User: The target is a metal-binding protein from Aliivibrio. Where does my antibody Fv sit on it?

Target: MKQDIHGHVVLNMLLDTNVPLSYLALEEKIEAEFGSEVCFHTCSQQNLSLSELLEFLLSKRKIVEIESGLIANPDRICNH

Starting Fv: VH: QVQLVQSGAEVKKPGASVKVSCKGSGYSANKGSAHWVRQAPGQRLEWIGEILLLLGVTYYNQKFKGRVTLTVDISASTAYMELSSLRSEDTAVYYCARSYDDDRTEQDTYVWGQGTLVTVSS VL: DVVMTQSPLSLPVTPGEPASISCRSSQSLLLGNTNIYLNWYLQKPGQSPQLLIYGAFYRASGVPDRFSGSGSGTDFTLKISRVEAEDVGVYYCMQDLEIPFTFGQGTKVEIK

A model of the two together, with the target as the first chain:
Amino acid sequence: MKQDIHGHVVLNMLLDTNVPLSYLALEEKIEAEFGSEVCFHTCSQQNLSLSELLEFLLSKRKIVEIESGLIANPDRICNH
Amino acid sequence: QVQLVQSGAEVKKPGASVKVSCKGSGYSANKGSAHWVRQAPGQRLEWIGEILLLLGVTYYNQKFKGRVTLTVDISASTAYMELSSLRSEDTAVYYCARSYDDDRTEQDTYVWGQGTLVTVSS
Amino acid sequence: DVVMTQSPLSLPVTPGEPASISCRSSQSLLLGNTNIYLNWYLQKPGQSPQLLIYGAFYRASGVPDRFSGSGSGTDFTLKISRVEAEDVGVYYCMQDLEIPFTFGQGTKVEIK
Repeated sequence: MKQDIHGHVVLNMLLDTNVPLSYLALEEKIEAEFGSEVCFHTCSQQNLSLSELLEFLLSKRKIVEIESGLIANPDRICNH
Repeated sequence: QVQLVQSGAEVKKPGASVKVSCKGSGYSANKGSAHWVRQAPGQRLEWIGEILLLLGVTYYNQKFKGRVTLTVDISASTAYMELSSLRSEDTAVYYCARSYDDDRTEQDTYVWGQGTLVTVSS
Repeated sequence: DVVMTQSPLSLPVTPGEPASISCRSSQSLLLGNTNIYLNWYLQKPGQSPQLLIYGAFYRASGVPDRFSGSGSGTDFTLKISRVEAEDVGVYYCMQDLEIPFTFGQGTKVEIK
């Protein structure tokens, strides 16, 4: 039922767009690609909502929030 | 391994500004974040802020809003902290610390500079 | 701001004996279901702070196995199984979940 998506997919979406995305724009982009029934995981976290995933990525500085939206931090993105 | 060297001790008058530098060397000197932390005599450590070294994005402790500016010179691998409108209670040892993802375990590693004594006295 | 409260503030110890330091946060430091944003630092006399424990439980590189961390979302403990003379200094807990990141008051460990 729910598609389980690794957090790197979201990091790559932000890298690929190369522009800041609002939370809503990111949510719409995820829904368009994967549908509305999704959850997320990382190496250390399971069964996250998008908001929970973003909170984790923000806390690790893997993404940053600027006035125009969210961007990926290339310094903190590892090739897992 | 990363090493951090801070600029030397400063003696300042109230109302002046001070700019402390933190130069990194080693493999990961240009990556991650620089944090600034101070310790006044007999007091606990106090976080001042963080700057992301590549992006220049800053996070500040609101206690210092308007008086502190964090900057980075990527080409020199050097982070700076400038504190303006100095008062006697700003007398402290100021530390820089670098954090980066040293492996793929979603963990941060921290390296600290040696500290810079800033004395504010009339 | 997240308030970090340590006890005791002064801990005289006898070498070879165990020591235990408590830290309490004013709100949970658990993010999601596994990540705890609680760190322990040691500041030896005349030195900058050094990381001992991150994520409440994990020893930093080079830290002897006599140091261990435990705890829950708001209550944390640092233990030294057998104190050595080189362990003297001030121990700080620190949270790095929410800005401003905050430290405890410090626990001064000294040989009695």

Expert: The site is mostly loops, including Thr42 to Gln46, Arg61, Lys62 and Asn73 to Arg76, plus a helix bearing Phe56, Ser59 and Lys60. All structures and outcomes here are computed, with nothing measured in a lab. Binder residues are marked HC (heavy chain) or LC (light chain) and numbered sequentially along each; unmarked residues are the target's.

User: HC Leu52 and HC Tyr59 both rest against Arg61. Is a candidate with aspartate and glutamine in their respective places worth pursuing?

Expert: No, it is predicted to bind far worse. No reliable pose emerges, so I can only infer that Arg61 needs some of that nonpolar cover.

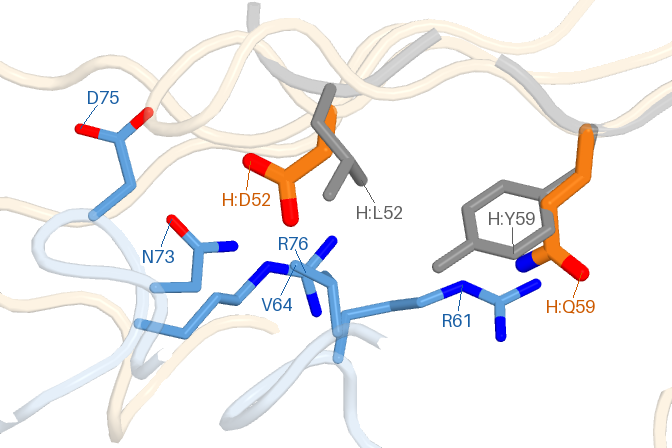
HC Asp52 and HC Gln59 overlaid on the earlier pose near Arg61, with old side chains gray, new ones orange and target residues blue. The close-ups each come from a single predicted structure, whose polar contacts are dashed; a bond that most other predictions lack is treated as absent in the text.

User: Say we put tyrosine in place of LC Phe101, which grazes Arg61. Gain, loss or no real change?

Expert: No real change in predicted binding. The tyrosine hydrogen-bonds to Arg61, perhaps merely replacing water. The starting design remains the incumbent.

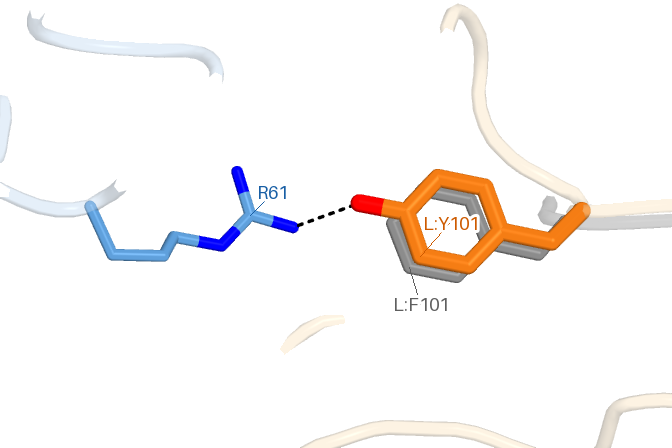
Tyrosine in place of LC Phe101, with Arg61.

User: HC Arg104 brushes Cys43 and His80, while LC Thr34 hydrogen-bonds to Gln45 and the Ser44 backbone. Do glutamate and serine in their respective places hurt binding?

Expert: No, they are predicted to help greatly, and this becomes the incumbent. HC Glu104 only skims His80, LC Ser34 keeps just the backbone bond, and HC Glu106 gains packing against Ser44. These small shifts hardly explain the gain or say which swap matters.

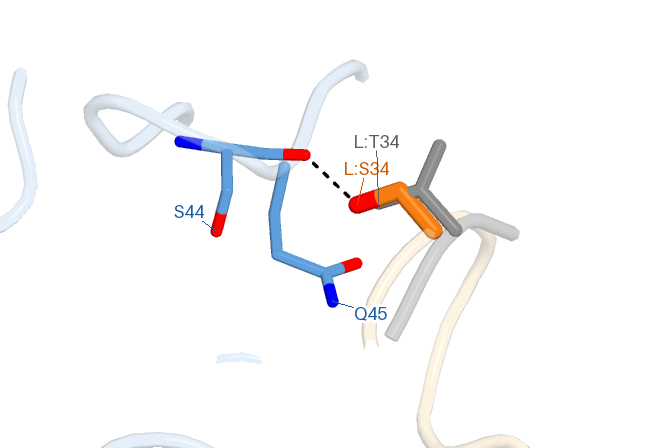
Serine in place of LC Thr34, with Ser44 and Gln45.

User: Take leucine in place of HC Asp101, which salt-bridges Lys62, and asparagine in place of LC Ser34, with its Ser44 bond. Does that beat the incumbent?

Expert: Yes, it is the better predicted binder, and both swaps carry forward. HC Leu101 lies against Arg76, and LC Asn34 bonds to Gln45 as well as the Ser44 backbone, though some other bonds to Gln45 and Arg76 disappear. Either swap could be responsible.

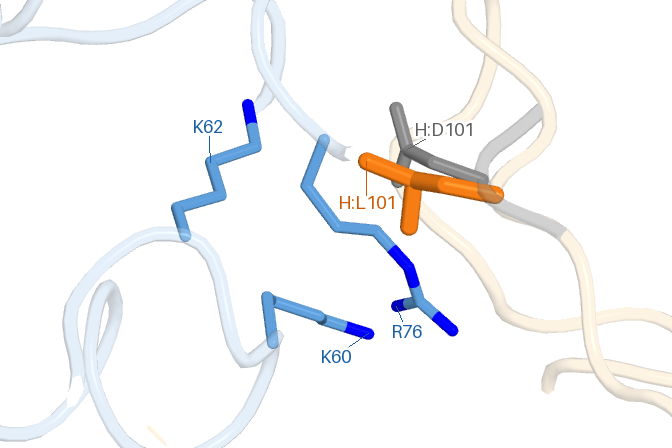
Leucine in place of HC Asp101, with Lys60, Lys62 and Arg76.

User: The HC Gly32 backbone bonds to Asp75; LC Asn35 bonds to Ser44 and Lys60 and touches Phe56. Are arginine and tyrosine in their respective places worth pursuing?

Expert: No, modelled binding is far worse. HC Arg32 scarcely reaches Asp75. LC Tyr35 keeps Phe56 and Lys60, but both it and LC Asn34 lose their Ser44 bonds. Bulk at either position may disrupt close polar contacts.

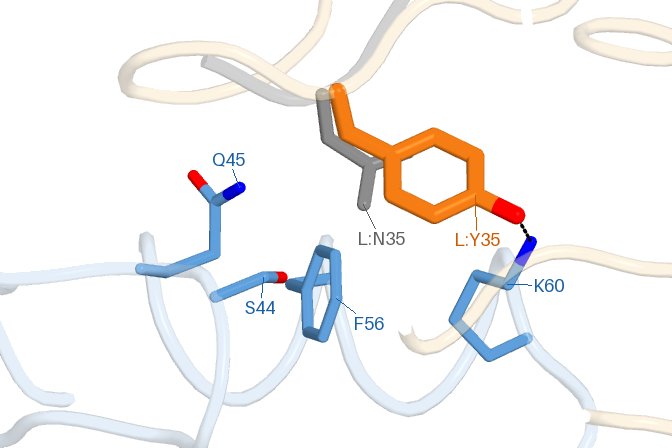
Tyrosine in place of LC Asn35, with Ser44, Gln45, Phe56 and Lys60.

User: Say we put glutamine in place of LC Tyr37, which bonds to Ser59 and leans on it and Lys60. Gain, loss or neither?

Expert: A predicted gain, making this the incumbent. LC Gln37 hydrogen-bonds to Lys60, LC Leu31 settles against Ser59, and LC Asn35 bonds to Gln45. Removing the ring may let the loop fit the helix better.

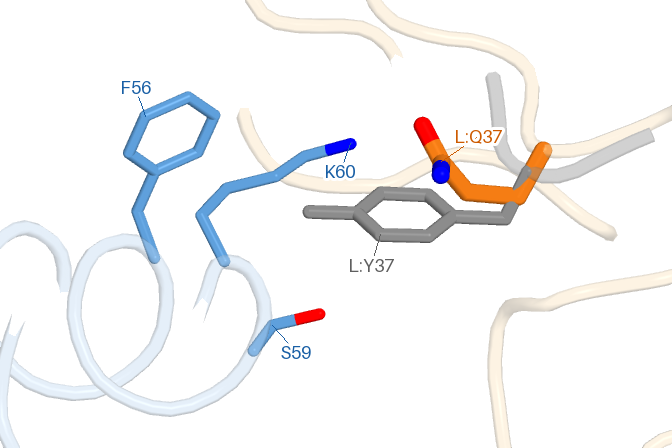
Glutamine in place of LC Tyr37, with Phe56, Ser59 and Lys60.

User: HC Ser99 hydrogen-bonds to Arg76. Before I order glycine in its place, does that hurt binding?

Expert: No, it is predicted to be essentially neutral, and serine stays. Glycine hardly contacts Arg76, while HC Asp108 gains a salt bridge to Lys60. The serine's bond seems dispensable or compensated for.

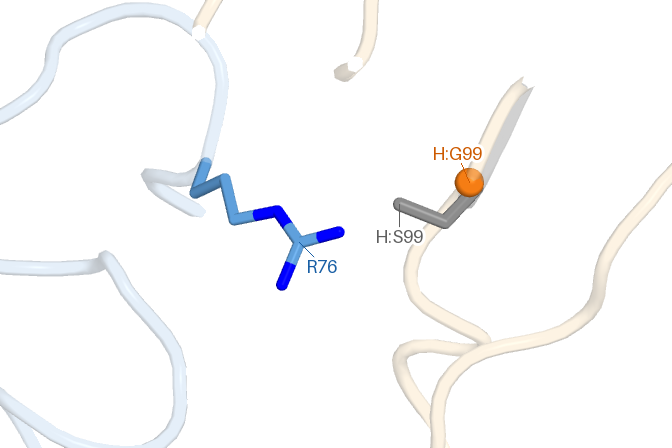
Glycine in place of HC Ser99, with Arg76.

User: HC Glu106 hydrogen-bonds to Thr42, Cys43, Ser44 and Lys60, touches Phe56 and salt-bridges Lys62. Does aspartate in its place make a better binder?

Expert: No, a poorer one by prediction. Aspartate keeps the salt bridge but loses the bonds to Thr42 and the Cys43 and Ser44 backbone. Being one carbon shorter, it probably cannot reach into that loop.

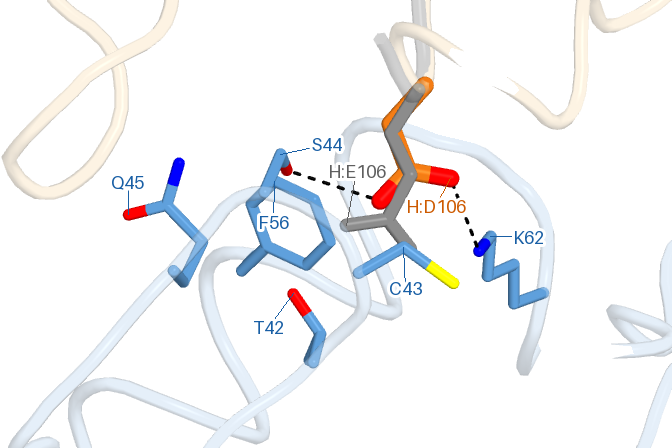
Aspartate in place of HC Glu106, with Thr42, Cys43, Ser44 and Lys62.

User: Consider arginine in place of HC Gly32, the Asp75 partner, with tryptophan in place of HC Leu55, which rests on Asn73. Is that worth pursuing?

Expert: No, it is expected to bind far worse, and no dependable pose is found. Crowding is plausible. Both candidates with HC Arg32 fare badly, but neither isolates it.

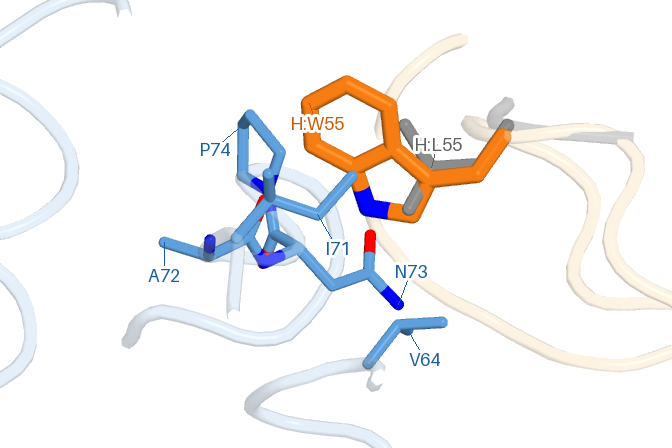
Tryptophan in place of HC Leu55, overlaid on the earlier pose near Val64, Ile71 and Asn73.

User: Say we put glutamate in place of HC Asp103, which touches Cys78, and glycine in place of LC Gln37, which bonds to Lys60. Gain, loss or neither?

Expert: No real change is predicted, so the incumbent stands. HC Glu103 still touches Cys78, while LC Gly37 makes no lasting contact. The earlier gain there may owe more to removing tyrosine than to glutamine's bond.

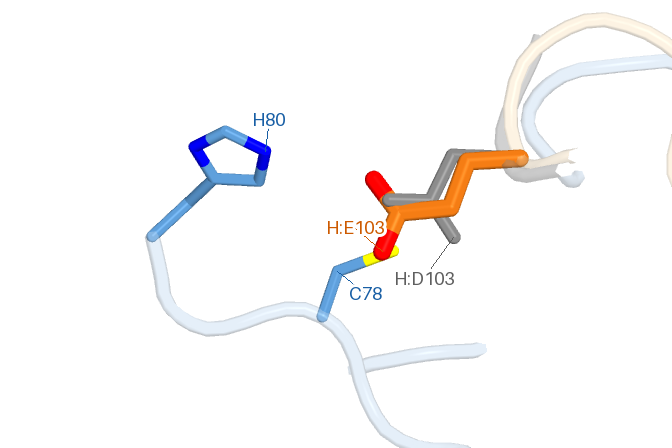
Glutamate in place of HC Asp103, with Cys78 and His80.

User: Does isoleucine in place of HC Tyr59, which lies against Arg61, hurt binding?

Expert: No, computed binding is about the same, and tyrosine stays. Isoleucine also covers Arg61, suggesting that nonpolar bulk serves without a ring.

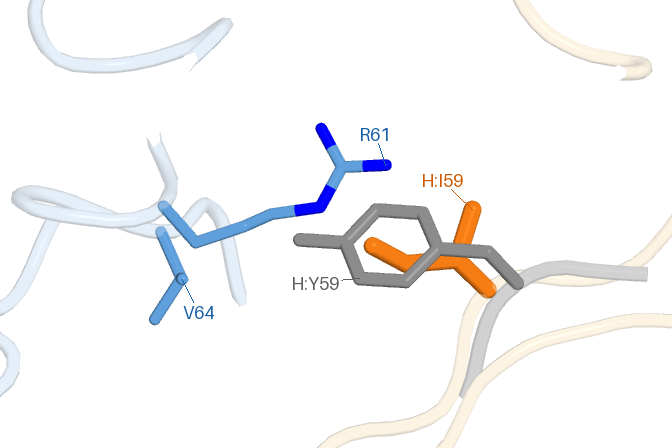
Isoleucine in place of HC Tyr59, with Arg61 and Val64.

User: HC Glu104 now grazes Cys43 and Ser44. Does arginine back in its place beat the incumbent?

Expert: No, they are predicted to be on par, so glutamate stays. Arginine only brushes Cys43. This points to the LC Thr34 swap as the source of the earlier large gain, though the surrounding design has since changed.

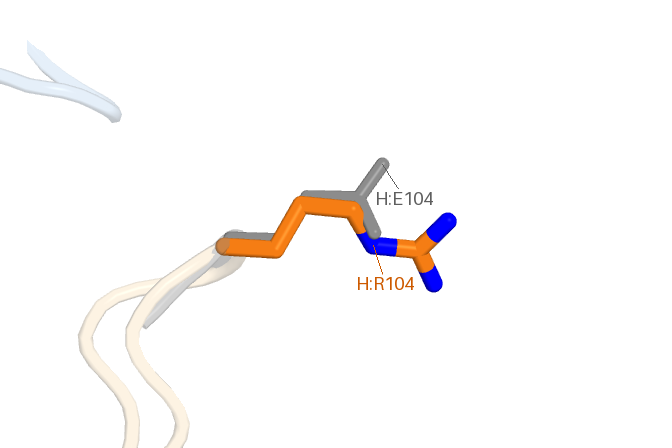
Arginine in place of HC Glu104, with no target residue near enough to draw.

User: What about asparagine in place of HC Asp103, against Cys78, and arginine in place of HC Glu106, which holds the Ser44 loop and Lys62? Worth pursuing?

Expert: No, predicted binding is far worse. HC Asn103 has no stable contact, and HC Arg106 leaves glutamate's partners for Cys78 and His80. Charge reversal beside Lys62 is the likely cause, although the swaps are not separated.

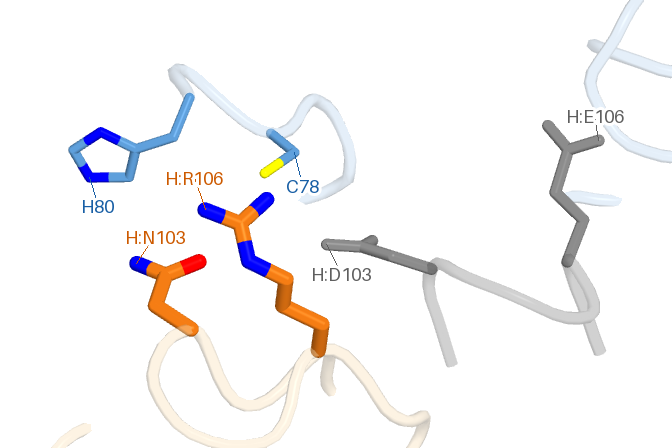
HC Arg106 and HC Asn103 with Cys78 and His80, the old binder overlaid on the new pose.

User: Say we put arginine in place of HC Lys31, which touches Asp75, and tyrosine in place of LC Phe101, which skims Arg61. Gain, loss or neither?

Expert: Neither, by prediction, so the swaps are not kept. HC Arg31 salt-bridges Asp75 and LC Tyr101 bonds to Arg61, but the cost of shedding water may cancel the benefit.

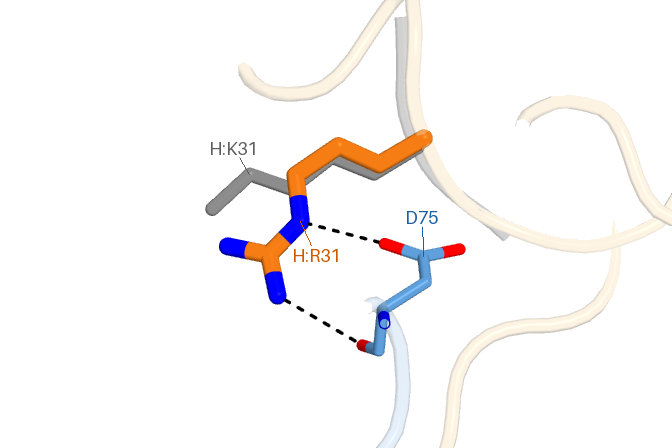
Arginine in place of HC Lys31, with Asp75.

User: HC Gln107 hydrogen-bonds to Lys60. Before I order asparagine in its place, does binding suffer?

Expert: No, the modelled effect is essentially neutral, and the incumbent holds. The shorter side chain hardly reaches Lys60, but LC Asn35 picks up a bond to it, possibly compensating.

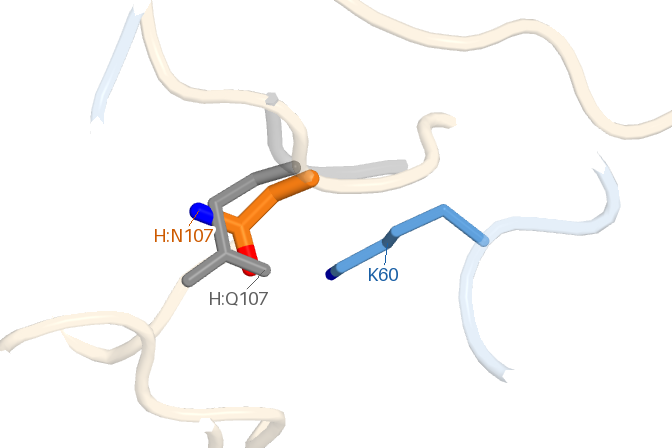
Asparagine in place of HC Gln107, with Lys60.

User: Which design is best overall?

Expert: This one: VH: QVQLVQSGAEVKKPGASVKVSCKGSGYSANKGSAHWVRQAPGQRLEWIGEILLLLGVTYYNQKFKGRVTLTVDISASTAYMELSSLRSEDTAVYYCARSYLDDETEQDTYVWGQGTLVTVSS VL: DVVMTQSPLSLPVTPGEPASISCRSSQSLLLGNNNIQLNWYLQKPGQSPQLLIYGAFYRASGVPDRFSGSGSGTDFTLKISRVEAEDVGVYYCMQDLEIPFTFGQGTKVEIK

It carries leucine in place of HC Asp101, glutamate in place of HC Arg104, asparagine in place of LC Thr34 and glutamine in place of LC Tyr37. It is predicted to bind far better than the start, with a confidently modelled interface.

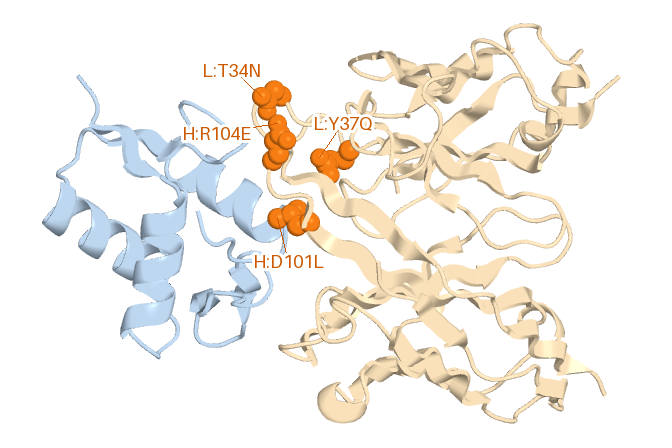
The final complex, with the target pale blue, the binder pale orange and changed side chains as orange spheres.

User: What does this target want from a binder?

Expert: The predictions favor glutamate at HC 106, long enough to reach Thr42 through Ser44 while pairing with Lys62. They favor compact polar side chains at LC 33 to 35 along Ser44 to Gln46, LC Leu31 against the helix, and something smaller than tyrosine at LC 37.

The best model also pairs HC Glu50 with Arg61 and HC Asp108 with Arg76. Nonpolar side chains at HC 52 and 59 cover Arg61, and those at HC 54, 55 and 57 meet Pro74, Asn73 and Val64, though most of these are not probed alone.

The predictions disfavor shortening HC Glu106 and, from paired swaps only, reversing its charge, making HC 52 and 59 more polar, or adding bulk at HC 32, HC 55 and LC 35. Extra polar bonds to Arg61 or Asp75 bring no predicted gain.